The starting design is a nanobody that sits against a GntR family transcriptional regulator from Bacillota, with its CDR3 loop lying across target helices and loops and its other CDRs gathered at a helix. All structures and binding effects here are model predictions, and experiments could show something different.

Target sequence: MFTIDVMSRVPVYEQLIKQVEDQVLKGIMKEGDKMPSVRSLSMELSTNPNTIQKAYMELDRRGILVSVPGKGSFISAEALKIVGNQSKEKLSDLKEIVRKLAYAGVSKSEITDMIEEVYKRI

Starting nanobody: EVQLQASGGGLVQAGGSLRLSCAASGRTSSIFVMAWFRQAPGKEREFVTAITRRAGTTSYTDSVKGRFTISRDNAKNTVYLEMNSLKPEDTAVYYCATTTKIVLTMNPRPEQFEYWGQGTQVTVSS

Co-folded model of the target and the binder:
Amino acid sequence: MFTIDVMSRVPVYEQLIKQVEDQVLKGIMKEGDKMPSVRSLSMELSTNPNTIQKAYMELDRRGILVSVPGKGSFISAEALKIVGNQSKEKLSDLKEIVRKLAYAGVSKSEITDMIEEVYKRI
Amino acid sequence: EVQLQASGGGLVQAGGSLRLSCAASGRTSSIFVMAWFRQAPGKEREFVTAITRRAGTTSYTDSVKGRFTISRDNAKNTVYLEMNSLKPEDTAVYYCATTTKIVLTMNPRPEQFEYWGQGTQVTVSS
């Protein structure tokens, strides 16, 4: 479970987006789950309603949320697929990072040791 | 750490009323939401109702809307569940639960809650 850190350099609206995406990926939030209203969540987090609205609109634009007039915002049927595809694109980014590290002289064994360390902490 | 103590269960005839309470102790200042779940024999634990600490926003599962009312006393770190027009299908062990983490849905699931009381039995006879 994730909290919003107002002291973080990451904007609150981005933190909220990442929290929703992570909870969808982990199966904590599922298709058809209703989001709190913008006003209600704004009061709970002591955050400008415009910030909450911006996060909801971006999630809607990505297809992760669906807005139903008069009823609110809900996790879409496509949410898990969309968030999963975003994670696969990170593998492509990782390949490019590894390629650049290799050109800079970082050995394969150094990278492999780092990967092993990360997986041990899961 | 937060400790929860639920009480107020019992046996009642259909159509009757009960009032449950759940007192929180320990590190209660960071509580985001307090909720009631229930578990009937042979069934999974299901959401009943919740109330948030700051805004007092309430949510209810559909089967209890209009019959159950959640409320709280912040000075005592206690929530109450008024159960009216009770039906035999309301028979279950009722658990209070809480978390300090943000809950982003109006229909929360048990895995979103960090701390649980031991429960109190509610039995509704026909």

Residues are numbered sequentially along each chain, not by an antibody scheme. The binder's F32 in CDR1 and T52, R54 and A55 in CDR2 surround the target's E44. In CDR3, I102 and L104 rest on largely hydrophobic surfaces, while T105, M106, R109 and Q112 follow the target loop that includes I28, D33 and K34. Each candidate is made from the best design so far and compared with it.

What happens when the binder takes F32W and L104V together? Predicted affinity decreases. F32 originally leans on the target's E44, and L104 nestles among its L16, Q19, M29 and L41. Tryptophan adds bulk and valine shortens the reach, but the candidate has no reliable pose, and neither substitution can be blamed alone.

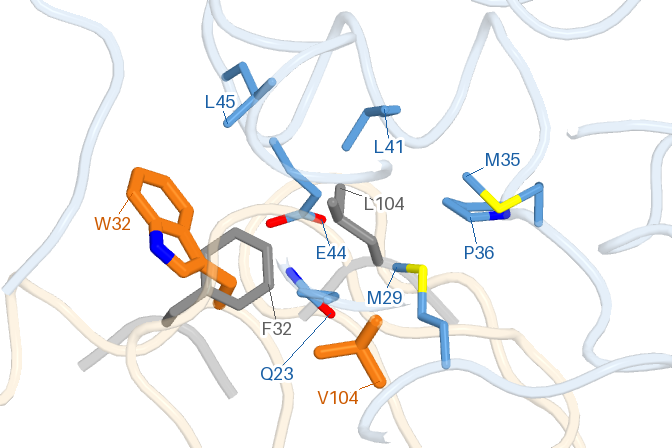
F32W and L104V near the target's M29, L41 and E44, with old side chains in gray, new ones in orange and target residues in blue. Throughout, dashed lines are the polar contacts of just the one model drawn; the text follows the consensus of the predictions, so the two can differ.

How does R109L in CDR3 fare? The modelled interaction gets much weaker. The arginine forms a salt bridge with the target's D33, hydrogen-bonds to the backbone of I28 and lies against K30, despite their shared charge. Leucine's side chain can make neither polar bond, a likely reason that no convincing pose emerges.

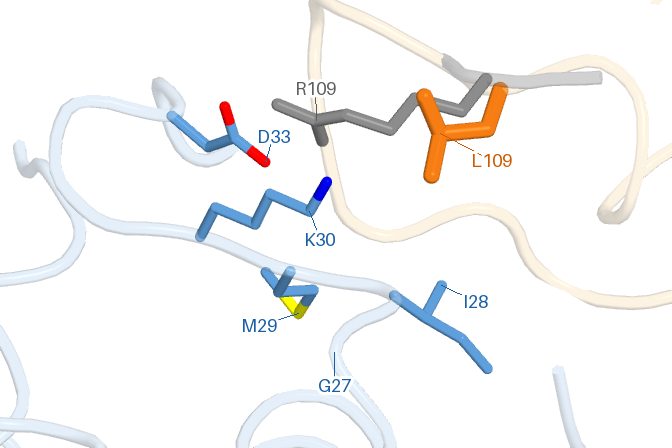
R109L beside the target's I28, K30 and D33.

What does L104Q do on its own? It is predicted to destabilize the complex substantially, leaving the binder's placement uncertain. Glutamine brings a polar amide to the spot where leucine meets the target's L16, M29 and L41. Such neighbors probably offer little to compensate an amide for leaving water.

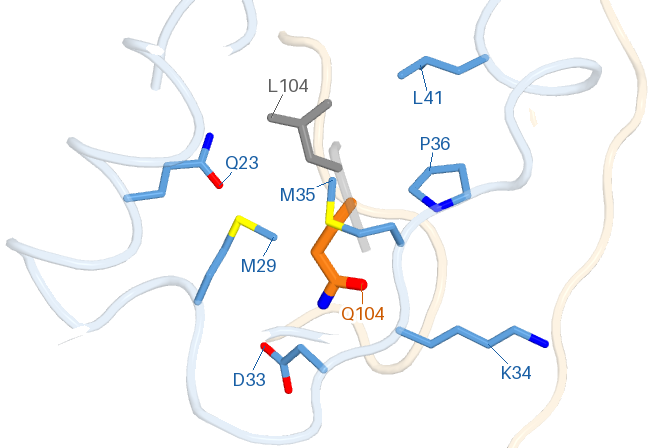
L104Q, overlaid on the earlier pose, near the target's M29, M35 and L41.

How about pairing I102E with L104I? Predicted binding is sharply reduced, and no dependable pose is found. The binder's I102 touches the target's T3, I4 and L45, a mostly nonpolar setting that seems ill suited to a charge. Isoleucine at 104 also moves the side chain's branch closer to the backbone, so either change could contribute.

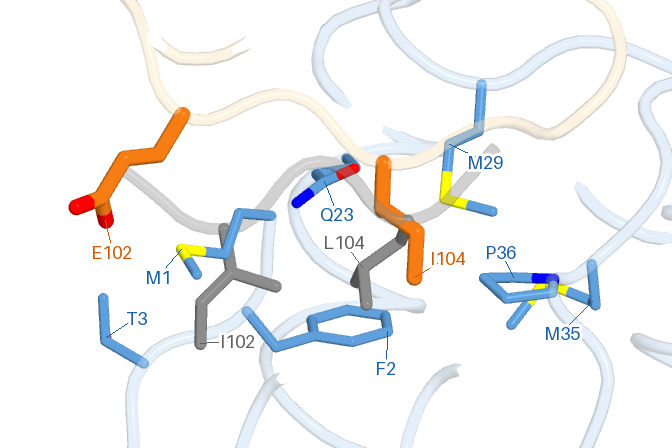
I102E and L104I with the target's F2, T3 and M29.

What comes of A55D in CDR2? This candidate underperforms badly in silico. Alanine fits against the target's helical M43 and E44, and its backbone hydrogen-bonds to E44. Aspartate would put a larger, negative group beside that glutamate. Repulsion or crowding is plausible, though the new pose is too uncertain to show either.

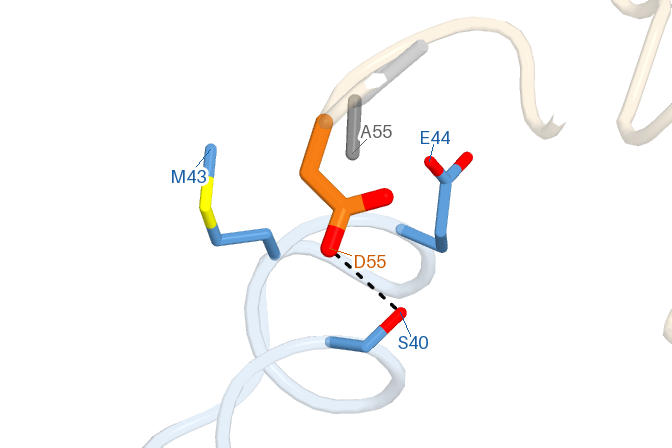
A55D next to the target's S40, M43 and E44.

What is the effect of I102L with M106W? Predicted affinity decreases steeply. The binder's M106 pairs backbone to backbone with the target's K34, and its side chain rests on K34 and P36. A rigid tryptophan may fit poorly there, while leucine reshapes the contact with I4 and L45. With the pose unresolved, their effects cannot be separated.

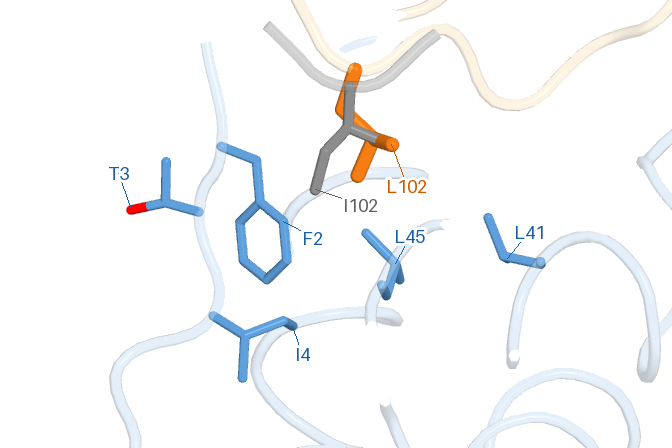
I102L among the target's F2, I4 and L45.

How does R109N compare? The modelled interaction gets weaker, though the drop is less severe than with leucine, and the pose is again doubtful. Asparagine can donate hydrogen bonds, but it is short and neutral. Both replacements suggest that arginine's reach and charge matter for engaging the target's D33 and the backbone of I28.

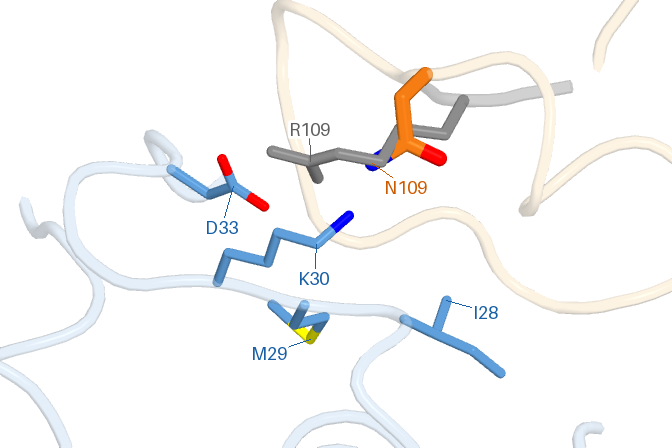
R109N facing the target's I28, K30 and D33.

Where do I102W and N107K lead? Predicted binding is greatly reduced. Tryptophan is much larger than the isoleucine lodged against the target's I4 and L45. The binder's N107 only grazes D33 and K34, so a lysine there could meet both attraction and repulsion. No trustworthy pose is available to tell which change matters.

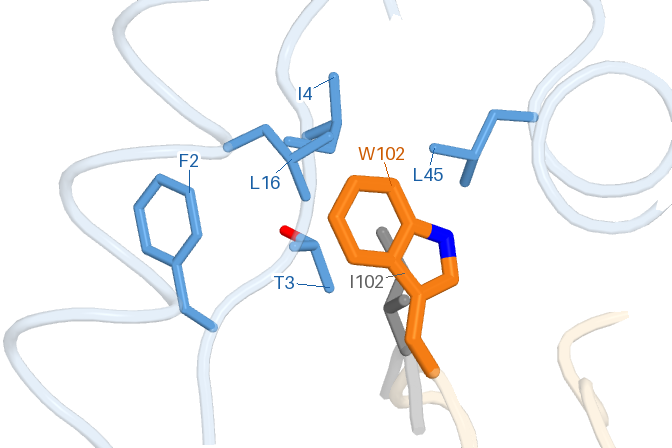
I102W, superimposed on the earlier pose, near the target's I4, L16 and L45.

And L104Y combined with T105D? The pair is predicted to destabilize the complex severely, and the binder finds no clear placement. Tyrosine puts a large ring and a hydroxyl in leucine's hydrophobic site. Aspartate replaces a threonine that hydrogen-bonds to the backbone of the target's K34, and adds negative charge near D33. Either could be costly.

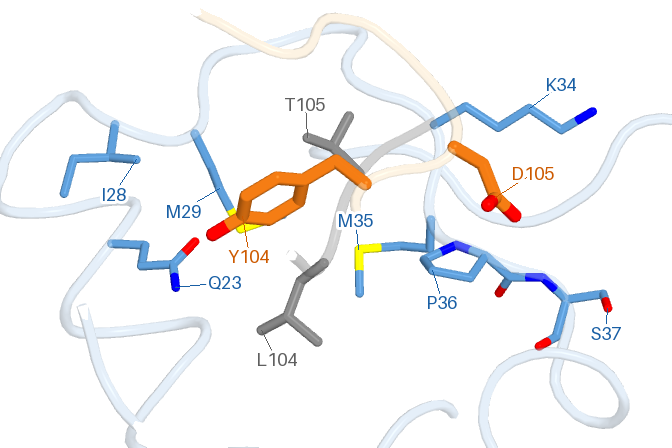
L104Y and T105D, laid onto the earlier pose, by the target's M29, K34 and M35.

What does the single substitution M106V change? Predicted binding is essentially unchanged. Valine keeps the backbone hydrogen bond and packing with the target's K34 but no longer reaches P36. The pose shifts: the binder's F32, K101 and I102 pick up the target's L45, Q23 and Q15, respectively, while A55 loses its packing and I102 leaves T3. These exchanges may cancel out, and methionine stays.

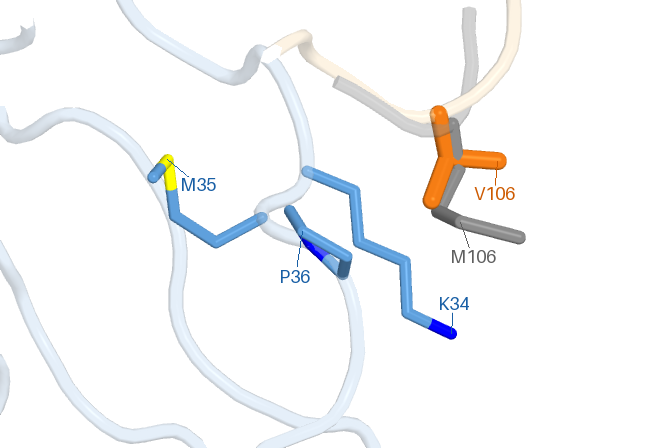
M106V alongside the target's K34, M35 and P36.

How do L104I and F113S perform together? The candidate underperforms in silico and lacks a credible pose. Isoleucine keeps leucine's hydrophobicity but presents a different shape to the target's L16, M29 and L41. The binder's F113 has no consistent contact with the target, though it might support CDR3 itself, so the cause remains open. The starting design is still the best design so far.

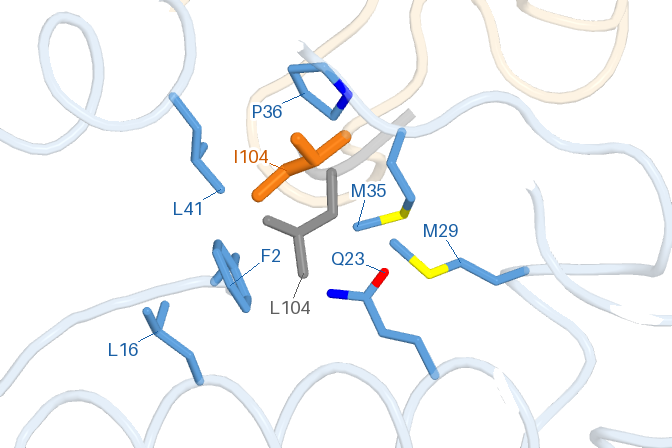
L104I amid the target's L16, M29 and L41.

What happens with N107I in CDR3? Predicted affinity increases, and this becomes the best design so far. The asparagine only brushes the target's D33 and K34, and isoleucine makes no lasting contact. Nearby, the binder's T105 trades its hydrogen bond to the K34 backbone for packing against M29 and D33. The benefit may come through the loop's shape, since contacts at 107 do not explain it.

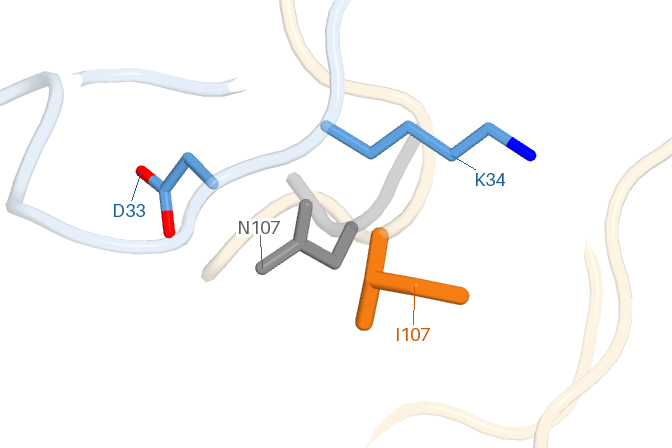
N107I near the target's D33 and K34.

What does T52R do in this background? The modelled interaction gets stronger, and the substitution is carried forward. Threonine hydrogen-bonds to the target's E44, whereas arginine forms a salt bridge with it and also reaches P36. The charge pairing probably helps, even though backbone hydrogen bonds from the binder's R54 and A55 to E44 are lost. A55 also moves from the target's M43 to S40, and L104 gains contact with F2.

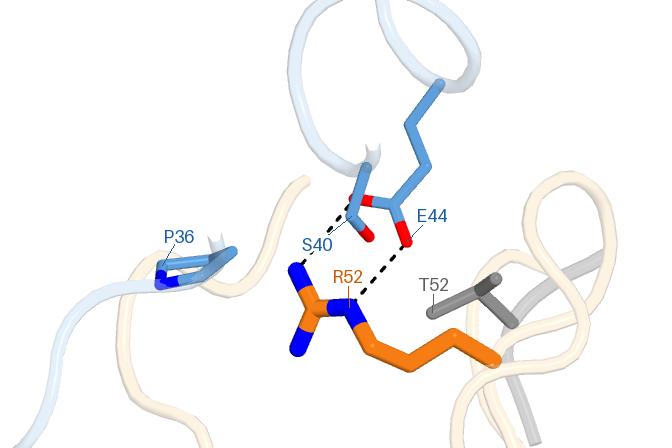
T52R with the target's P36, S40 and E44.

How do K101Q and I102L fare on top of that? Predicted binding is improved, so both join the best design so far. The lysine rests on the target's M1, while glutamine lies against F2 and hydrogen-bonds to its backbone. At 102, leucine retains the backbone pairing with F2 that isoleucine has by this stage, keeps packing on F2 and I4, and exchanges T3 and L45 for Q19. The binder's L104 likewise turns from F2 to Q19.

A closer fit to the target's N-terminus may be responsible, but neither substitution is tested alone. I102L also appears in the earlier pairing with M106W, which shows how little a double substitution says about either member.

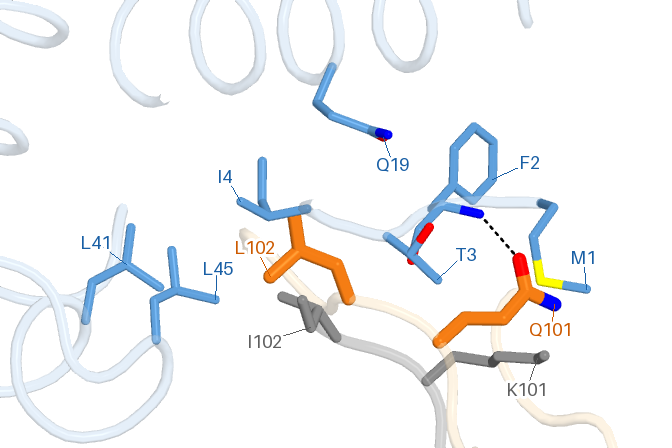
K101Q and I102L beside the target's M1, F2, I4 and Q19.

What follows from R54S in CDR2? Predicted binding stays about the same, and the substitution is not kept. Arginine hydrogen-bonds to the target's S46 and to the backbone of E44. Serine loses those bonds but still touches E44, while the binder's Q101 gains contact with M1. The lost bonds may be worth little because water can replace them.

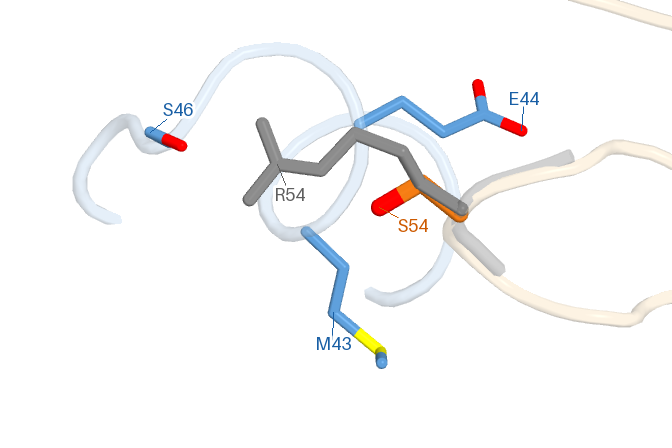
R54S by the target's M43, E44 and S46.

And what about R54L? It performs about as well in silico, so arginine remains. Like serine, leucine keeps the packing on the target's E44 without the hydrogen bonds, and the binder's Q101 again touches M1. Such different side chains giving similar results suggests a tolerant position.

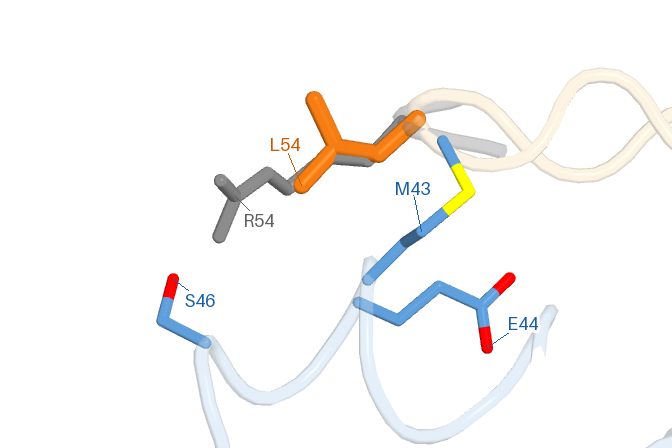
R54L against the target's M43, E44 and S46.

The best design overall carries T52R, K101Q, I102L and N107I. Its predicted binding is greatly improved over the start, and its interface is modelled with confidence.

Final nanobody: EVQLQASGGGLVQAGGSLRLSCAASGRTSSIFVMAWFRQAPGKEREFVTAIRRRAGTTSYTDSVKGRFTISRDNAKNTVYLEMNSLKPEDTAVYYCATTTQLVLTMIPRPEQFEYWGQGTQVTVSS

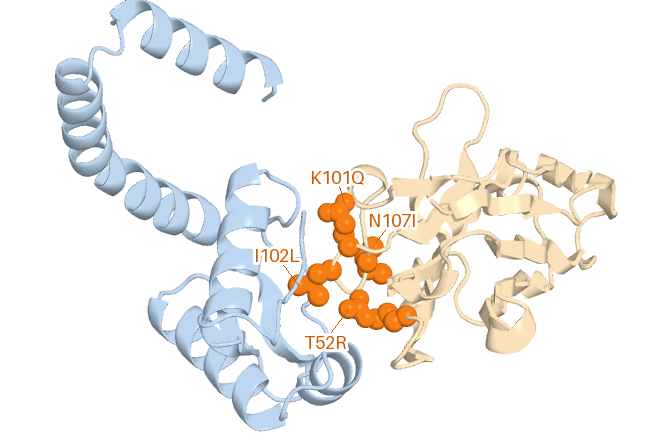
The final complex, with the target in pale blue, the binder in pale orange and side chains that differ from the start as orange spheres.

For this target, the predictions favor a CDR3 with hydrophobic anchors and well-placed polar bonds. Leucine at binder position 104 fits among the target's L16, Q19, V20, M29 and L41. Every candidate replacing it underperforms in silico, although only glutamine is tested alone. Q101 and L102 together suit the N-terminal stretch around F2, and a long, positive arginine at 109 serves D33 and the I28 backbone. Position 106 pairs with the target's K34 through its backbone and accepts methionine or valine, while isoleucine at 107 seems to help indirectly.

In CDR2, the predictions favor arginine at 52 to pair with the target's E44 and a small, neutral alanine at 55, with more freedom at 54. They argue against an acid at 55, a polar residue at 104 and loss of the arginine at 109. Bulky aromatics at 32, 102, 104 or 106 and acids at 102 or 105 also deserve caution, though that evidence comes only from paired substitutions.